User: The target is a stress responsive protein from Bacteroidota, possibly just one domain of it: MVKHVVMWRFKDEANGNTKSENIKKTIEILQSLKGKIETLSSLETGENFNPSEAAFDLVLITTHPDKEGLDAYQTHPDHKEAGAFIGSVVSERVVTDFEF

The starting binder is a nanobody, numbered sequentially along its chain: QVQLAESGGGLVQAGGSLRLSCAASGRTDNFNPNGWFRQAPGKERDFVAGIVWFVSYTYYADSVKGRFTITRDNYKNTLYLQMDSLKPEDTAVYYCKGSLWNEGSYGSEDVWGQGTLVTVSS

This is the structural model for those sequences.
């Protein structure tokens, strides 16, 4: 199994919306990927509640059957559209992919 | 390779309307155009409108909200921008964009059209 962990920091404002509004829309879009992509085994999101210098704003955790399954998820048209929106509202992205 | 071609630009008086089209051609498997941008002379390319089709969500720059409408025909692989109540400040070259998947990269390879000029006269 493969786990894909992504964290974002959001812009203070983007597309005429506040950071809070853009975080909520991002969660809605990401959660809507559930059941649409065959190789997406699980999807969790979490909004950070503990501010600090090191803190990010939102985490995405997905699981996939294998590395090919992660690639199929990332190449899926719906994922690419979600990514285009998210890219327009975030300032920073970090990622860790690992086997388990 | 995927190619994007914009059309529908032209000269229009303030208060008028135009409809832009963006057609994708070539190897279009799992690729759809999803955004419009514009560039006025001497300025950076600015976001105009975008779509997340699978959740029926459209989003717009503040300067065009209520006047511009983005739509897409997934069957024709074509993105549209309906521009109403046009203003002289809308004068720009308009580009459509899609994201071609490059393995392991988030949004790493953008595909842009050649652009179509919109001129709005007072």
């Amino acid at each position: 199994m493969v786990k894909h962990v992504v964290m974002w920091r959001f812009k203070d404002e983007a597309n005429g919306n506040t950071k809070s509004e853009n975080i909520k829309k991002t969660i809605e879009i990401l959660q809507s990927l559930k059941g649409k992509i065959e190789t997406l085994s699980s999807l969790e999101t979490g909004e950070n509640f503990n501010p600090s210098e090191a803190a990010f704003d939102l985490v995405l955790i997905t699981t996939h059957p294998d590395k090919e399954g992660l690639d199929a998820y990332q190449t899926h048209p719906d994922h690419k559209e979600a990514g285009a929106f998210i890219g327009s509202v975030v300032s920073e992205r970090v990622v860790t992919d690992f086997e388990f | 390779q995927v190619q994007l071609a914009e059309s529908g630009g032209g000269l229009v008086q303030a208060g008028g309307s135009l409809r832009l089209s963006c057609a994708a051609s070539g190897r279009t498997d799992n690729f759809n155009p999803n955004g419009w941008f514009r560039q006025a002379p001497g300025k950076e390319r600015d976001f105009v409108a975008g779509i997340v089709w699978f959740v029926s969500y459209t989003y717009y720059a503040d300067s065009v909200k209520g006047r511009f409408t983005i739509t897409r025909d997934n069957y024709k692989n074509t993105l549209y921008l309906q521009m109403d109540s046009l203003k002289p400040e809308d004068t720009a070259v308009y580009y459509c964009k899609g994201s071609l998947w490059n393995e392991g990269s988030y949004g790493s390879e953008d595909v842009w059209g050649q652009g179509t000029l919109v001129t709005v006269s007072s």

Reply: All structures and changes in binding described here are computed predictions, and none is a measurement.

User: The first trial puts lysine in place of the binder's Phe54 and valine in place of its Tyr106. Phe54, in CDR2, rests against target Ser32, Leu33, Lys36, Asp78 and Ala82, while Tyr106, in CDR3, has no lasting contact. Is affinity predicted to be enhanced?

Reply: No, diminished, so the starting binder remains the working design. Lys54 forms a salt bridge with target Asp78 but gives up the ring's other contacts, and Val106 only grazes target Arg93. Lost nonpolar packing is a plausible cause, though the substitutions are not separated.

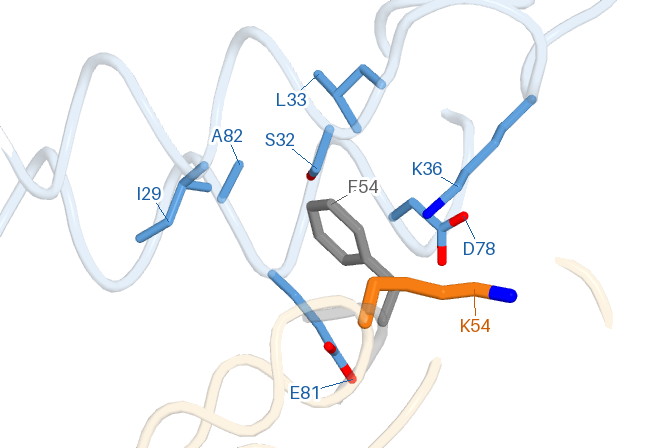
Lysine in place of Phe54 near target Leu33, Asp78 and Ala82, with the old side chain gray, the new one orange and target residues blue. Each close-up shows one of several predicted models, with close polar atoms joined by dashes; the discussion ignores those that don't recur across predictions.

User: With tryptophan alone in place of Phe54, is the modelled binding tighter or looser?

Reply: Far looser, and the substitution is dropped. No reliable binding arrangement emerges, so there are no contacts to interpret. The larger ring may not fit the space between the target's helices.

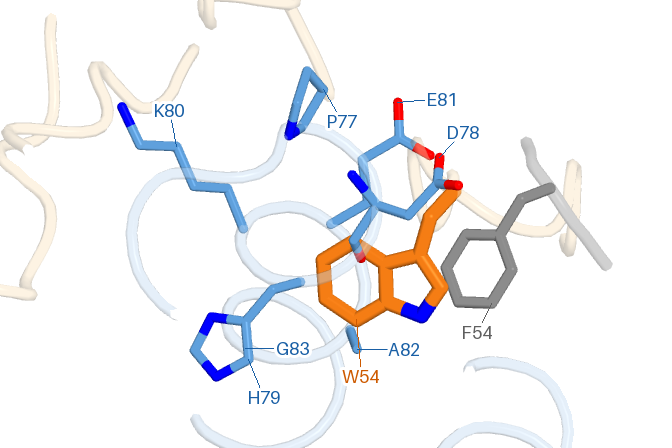
Tryptophan in place of Phe54, laid onto the earlier design's pose, near target Asp78, Glu81 and Ala82.

User: Next come asparagine in place of Phe54 and histidine in place of Trp101, a CDR3 residue lying against target Gln74, Thr75 and Lys80. Is predicted binding enhanced?

Reply: No, greatly diminished, and neither is kept. Again the binder cannot be placed with confidence. Both side chains become smaller and more polar, which probably costs packing, but the blame cannot be divided.

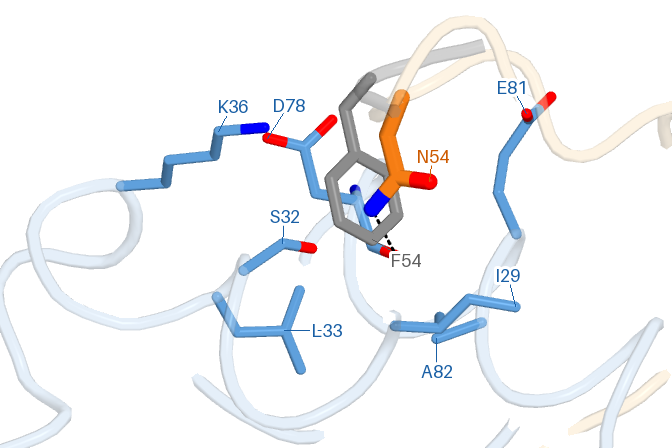
Asparagine in place of Phe54, near target Leu33, Asp78 and Ala82.

User: Is tyrosine alone in place of Trp101 expected to make the binder stickier?

Reply: No, about equally sticky, so tryptophan stays. Tyr101 touches only target Thr75, which suggests that tryptophan's wider reach is not essential.

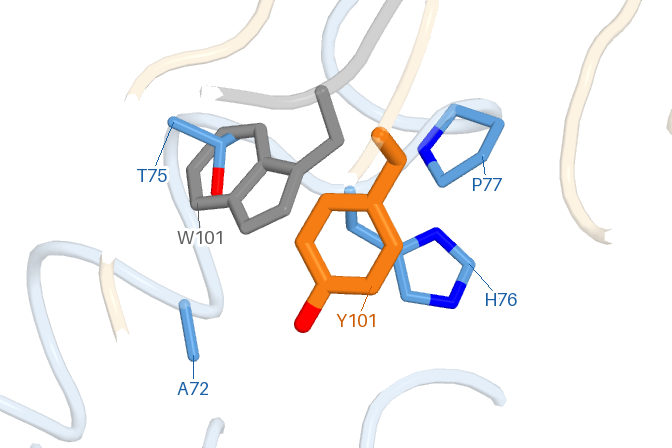
Tyrosine in place of Trp101 near target Thr75 and His76, with the old binder laid onto the new pose.

User: How do the predictions classify glycine in place of Tyr106, which has no stable hold on the target?

Reply: As affinity-enhancing, and Gly106 enters the working design. It makes no lasting contact either, so contacts do not explain the gain. Removing the side chain may let CDR3 settle more comfortably.

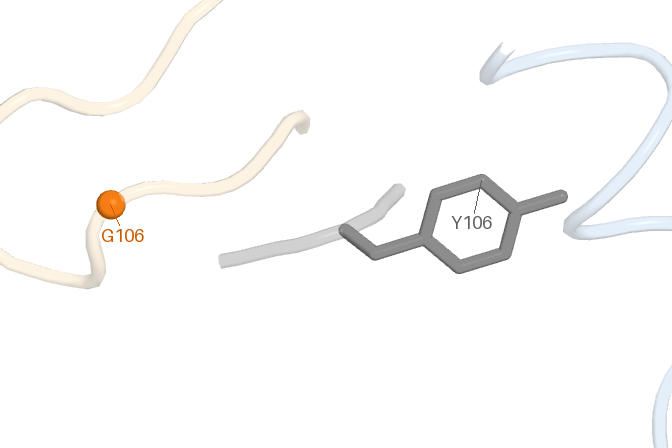
Glycine in place of Tyr106, with the old binder laid onto the new pose and no target residue close enough to draw.

User: Trp53, in CDR2, hydrogen-bonds to target Glu81 through a backbone interaction. Is computed binding lower or higher with serine in its place?

Reply: Higher, and Ser53 is carried forward. The backbone bond remains, and serine adds its own hydrogen bond to Glu81. A small hydroxyl donor suits a carboxylate, which likely explains the gain. Binder Trp101 also reaches target His79, and binder Glu103 meets target Thr75.

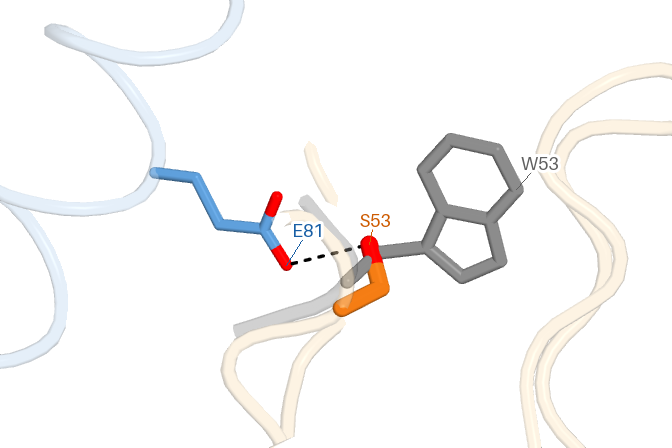
Serine in place of Trp53, beside target Glu81.

User: Asn30, in CDR1, touches and hydrogen-bonds to target Lys80. Does aspartate in its place enhance predicted affinity?

Reply: No, it is comparable, and asparagine stays. Asp30 forms a salt bridge with Lys80, with small contact changes in CDR3. The charge pair may gain little over a hydrogen bond because charged groups must shed water to meet.

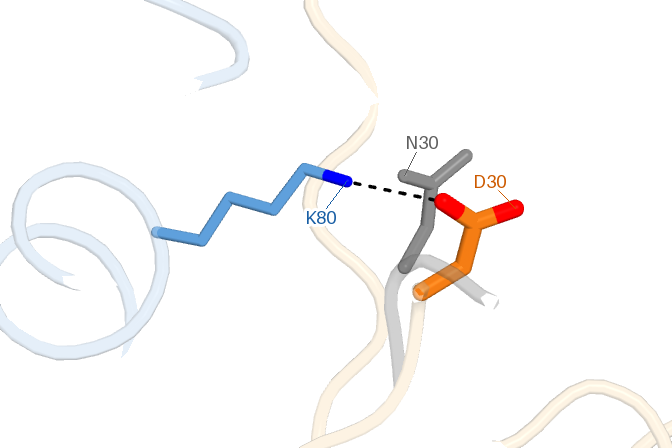
Aspartate in place of Asn30, beside target Lys80.

User: Asn32, also in CDR1, just brushes target Lys80 and Glu81. Is threonine in its place predicted to bind tighter or looser?

Reply: Neither; it matches the working design and is not adopted. Thr32 brushes only Glu81, so this position seems peripheral.

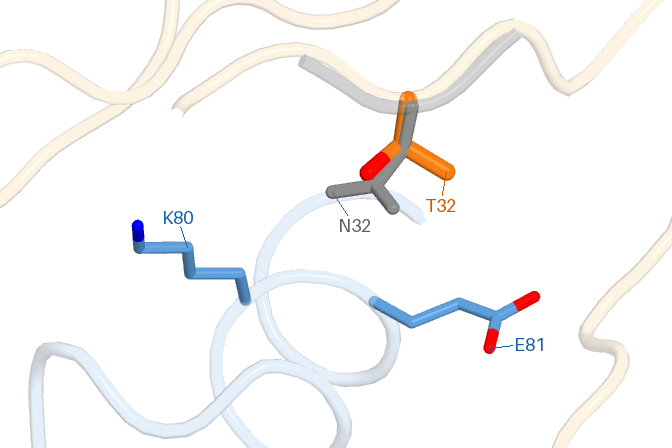
Threonine in place of Asn32, near target Lys80 and Glu81.

User: Gly106 now grazes Arg93, on a target strand. Does glutamate in its place enhance modelled binding?

Reply: No, binding is diminished, and glycine stays. Glu106 lies against Arg93 without forming a salt bridge. Binder Trp101 trades target Gln74 for Gly83, and binder Glu103 leaves target Thr75. As with tyrosine, a side chain here may hinder how the loop sits.

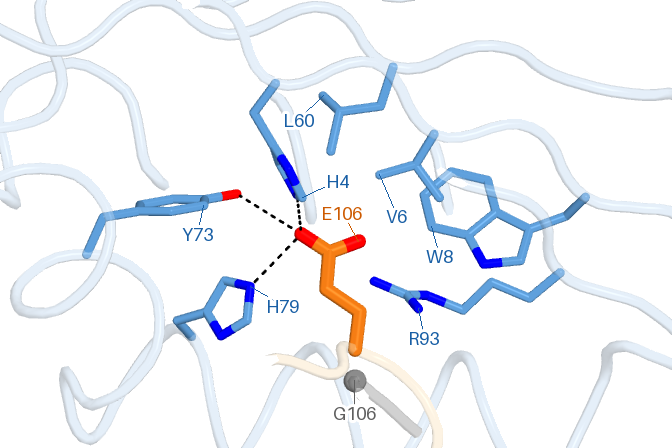
Glutamate in place of Gly106 near target Tyr73, His79 and Arg93, with the old binder laid onto the new pose.

User: Threonine in place of Asn32 returns, alongside alanine in place of Ser99, a CDR3 residue in slight contact with target Ala84. Is the binder expected to be stickier?

Reply: No, about equally sticky, and neither is kept. Thr32 still brushes target Glu81, while Ala99 sits more firmly against Ala84. Since threonine alone is neutral, that small nonpolar contact apparently adds little.

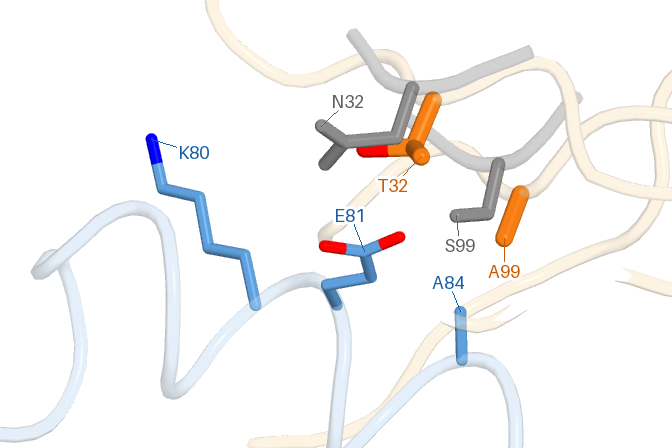
Threonine in place of Asn32 and alanine in place of Ser99, near target Lys80, Glu81 and Ala84.

User: How do the predictions classify histidine in place of Asn30, the partner of target Lys80?

Reply: As neutral, and the working design is unchanged. His30 has no persistent target contact. Neither losing the Lys80 bond nor turning it into a salt bridge matters much, so it probably contributes little.

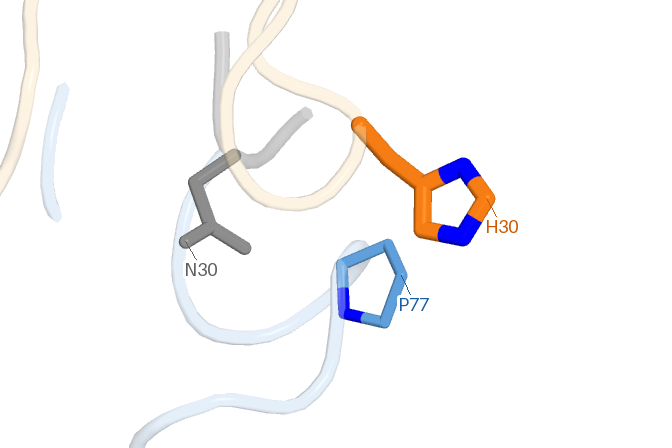
Histidine in place of Asn30 near target Pro77, with the old binder laid onto the new pose.

User: Tyr59, in CDR2, rests on target Asn15 and Phe85. Is computed binding lower or higher with tryptophan in its place?

Reply: Lower, so tyrosine stays. Trp59 keeps both contacts and adds a hydrogen bond to the backbone of Asn15, but the binder shifts. Its Tyr57 leaves target Phe85, and its Trp101 trades target Gln74 and His79 for Gly87 and Arg93. The extra bulk seems to cost more elsewhere than it gains locally.

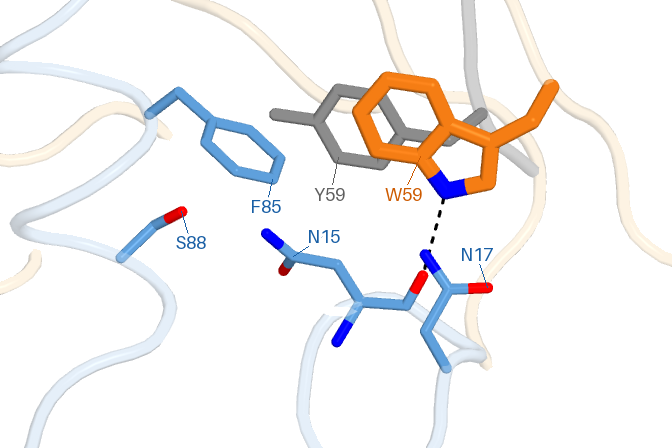
Tryptophan in place of Tyr59, near target Asn15 and Phe85.

User: Does aspartate in place of Ser53, which hydrogen-bonds to target Glu81, enhance predicted affinity?

Reply: No, it is greatly diminished, and serine stays. Only the backbone bond survives, and binder Trp101 and Glu103 lose contacts too. Aspartate replaces a donor with a negative charge beside Glu81, so repulsion is the likely cause.

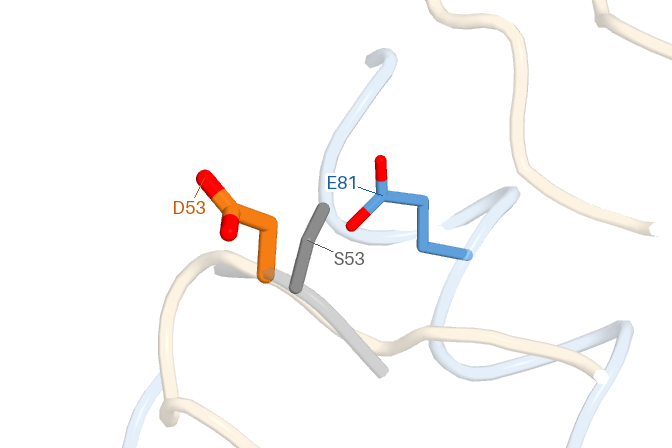
Aspartate in place of Ser53, beside target Glu81.

User: Tyr57, in CDR2, lies against target Lys25 and Phe85. With histidine in its place, is modelled binding tighter or looser?

Reply: Far looser, and histidine is discarded. His57 hydrogen-bonds to Lys25 but no longer packs against either residue. A polar bond appears to be a poor exchange for a ring covering Phe85 and the lysine's hydrocarbon stem.

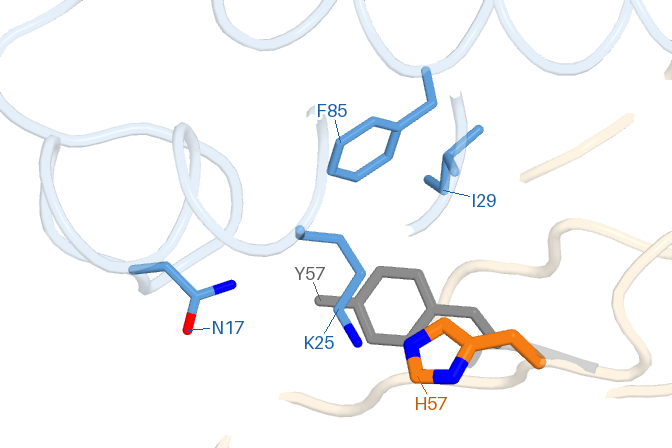
Histidine in place of Tyr57, near target Lys25 and Phe85.

User: Is predicted binding enhanced by proline in place of Ser99, which lightly touches target Ala84?

Reply: No, diminished, so serine stays. Pro99 meets target Pro77 and Lys80, and the binder moves. It gains some contacts, but its Phe54 loses a backbone bond with target Glu81, and its Phe47 leaves target Asn15. Since alanine is tolerated, proline's rigid backbone may be the problem.

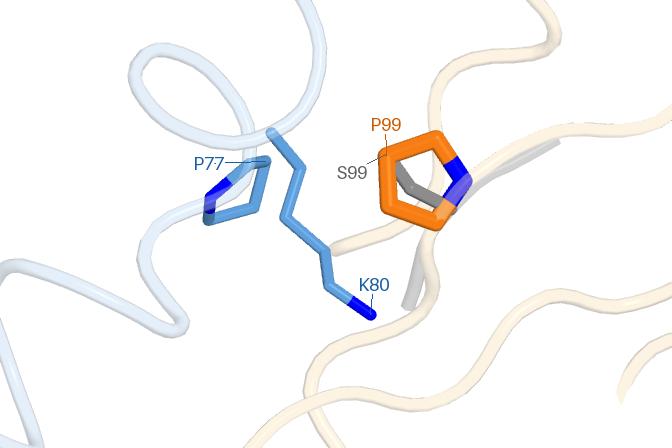
Proline in place of Ser99 near target Pro77 and Lys80, with the old binder laid onto the new pose.

User: Next are threonine in place of Ser105 and asparagine in place of Ser108. Neither of these CDR3 serines has a lasting target contact. Is the binder expected to be stickier?

Reply: Yes, stickier, and both join the working design. Asn108 hydrogen-bonds to the backbone of target Lys80 and rests against target Ala84, while Thr105 makes no stable contact. The amide's longer reach is a plausible reason, but neither substitution is tested alone.

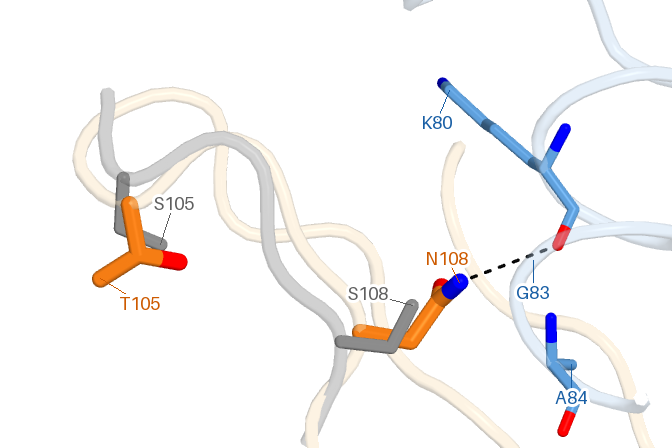
Asparagine in place of Ser108 and threonine in place of Ser105, with target Lys80, Gly83 and Ala84.

User: How do the predictions classify lysine in place of Tyr57, the ring against target Lys25 and Phe85?

Reply: As strongly affinity-reducing, and it is not kept. Lys57 finds no lasting partner, and binder Asn30 and Trp101 both lose target Lys80 as contacts rearrange. Losing the ring probably matters, and like charge near Lys25 may add to the cost.

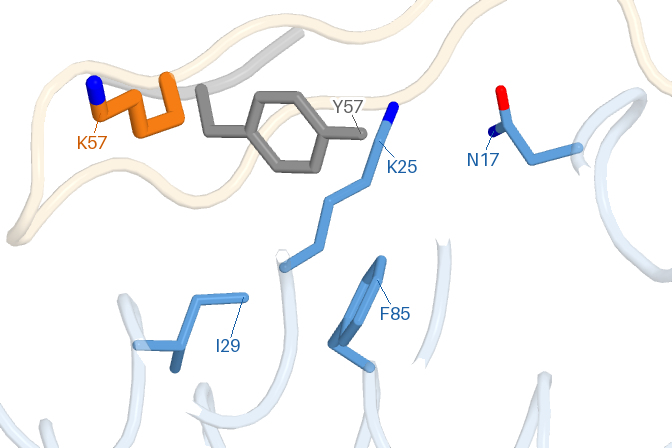
Lysine in place of Tyr57, near target Lys25 and Phe85.

User: Is computed binding lower or higher with arginine in place of Tyr57?

Reply: Much lower, so tyrosine stays. Arg57 forms a salt bridge with target Glu28 instead of contacting Lys25 and Phe85. The binder shifts, and its Ser53 loses the added hydrogen bond to target Glu81. The new charge pair apparently cannot make up for these losses.

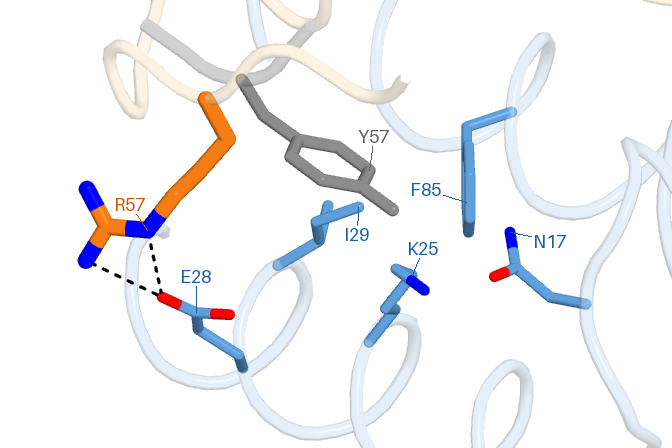
Arginine in place of Tyr57, near target Lys25, Glu28 and Phe85.

User: Does tryptophan in place of Tyr57 enhance predicted affinity?

Reply: No, it is diminished, though less than with histidine, lysine or arginine, and tyrosine stays. Trp57 lies against target Lys25, Glu28 and Ile29 but misses Phe85. Every replacement tried here loses Phe85, which suggests that this contact is what makes tyrosine valuable.

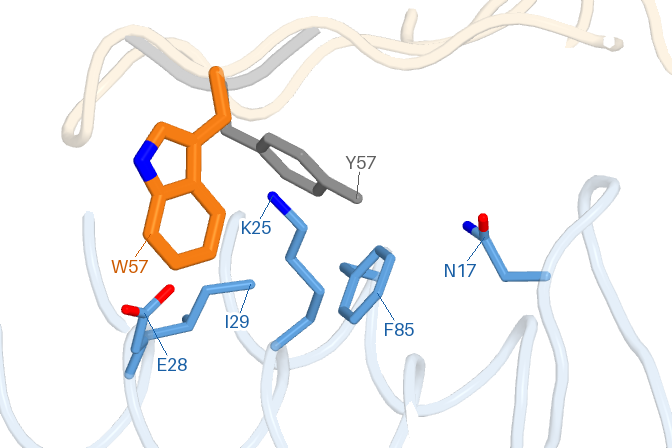
Tryptophan in place of Tyr57, near target Lys25, Glu28, Ile29 and Phe85.

User: Which design is best overall?

Reply: The working design with Ser53, Thr105, Gly106 and Asn108. It is predicted to bind far better than the start, with a confidently modelled interface. Its sequence is: QVQLAESGGGLVQAGGSLRLSCAASGRTDNFNPNGWFRQAPGKERDFVAGIVSFVSYTYYADSVKGRFTITRDNYKNTLYLQMDSLKPEDTAVYYCKGSLWNEGTGGNEDVWGQGTLVTVSS

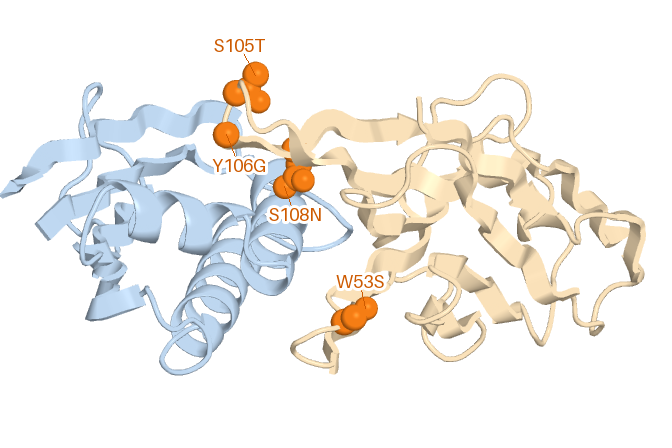
The whole final complex, with the target pale blue, the binder pale orange and the side chains that differ from the start as orange spheres.

User: What does this target want from a binder?

Reply: The predictions favor well-fitted aromatic rings in CDR2, set against the target's helices. Binder Phe54 covers target Ile29, Leu33, Asp78, Glu81 and Ala82. Binder Tyr57 and Tyr59 share target Phe85, and reach target Lys25 and Asn15 respectively. Target Glu81 is the polar anchor, best served by a small, uncharged donor at binder position 53, alongside a salt bridge from framework Arg72.

In CDR3, the predictions favor tryptophan or tyrosine at 101 against target Thr75, glycine at 106, and Thr105 together with Asn108, whose amide reaches the backbone of target Lys80. Binder positions 30 and 32 tolerate the substitutions tried.

They disfavor tryptophan at 54, 57 or 59, histidine or a positive side chain at 57, a negative charge at 53 or 106, and proline at 99. A new salt bridge or hydrogen bond is not expected to help when it comes at the expense of the aromatic packing.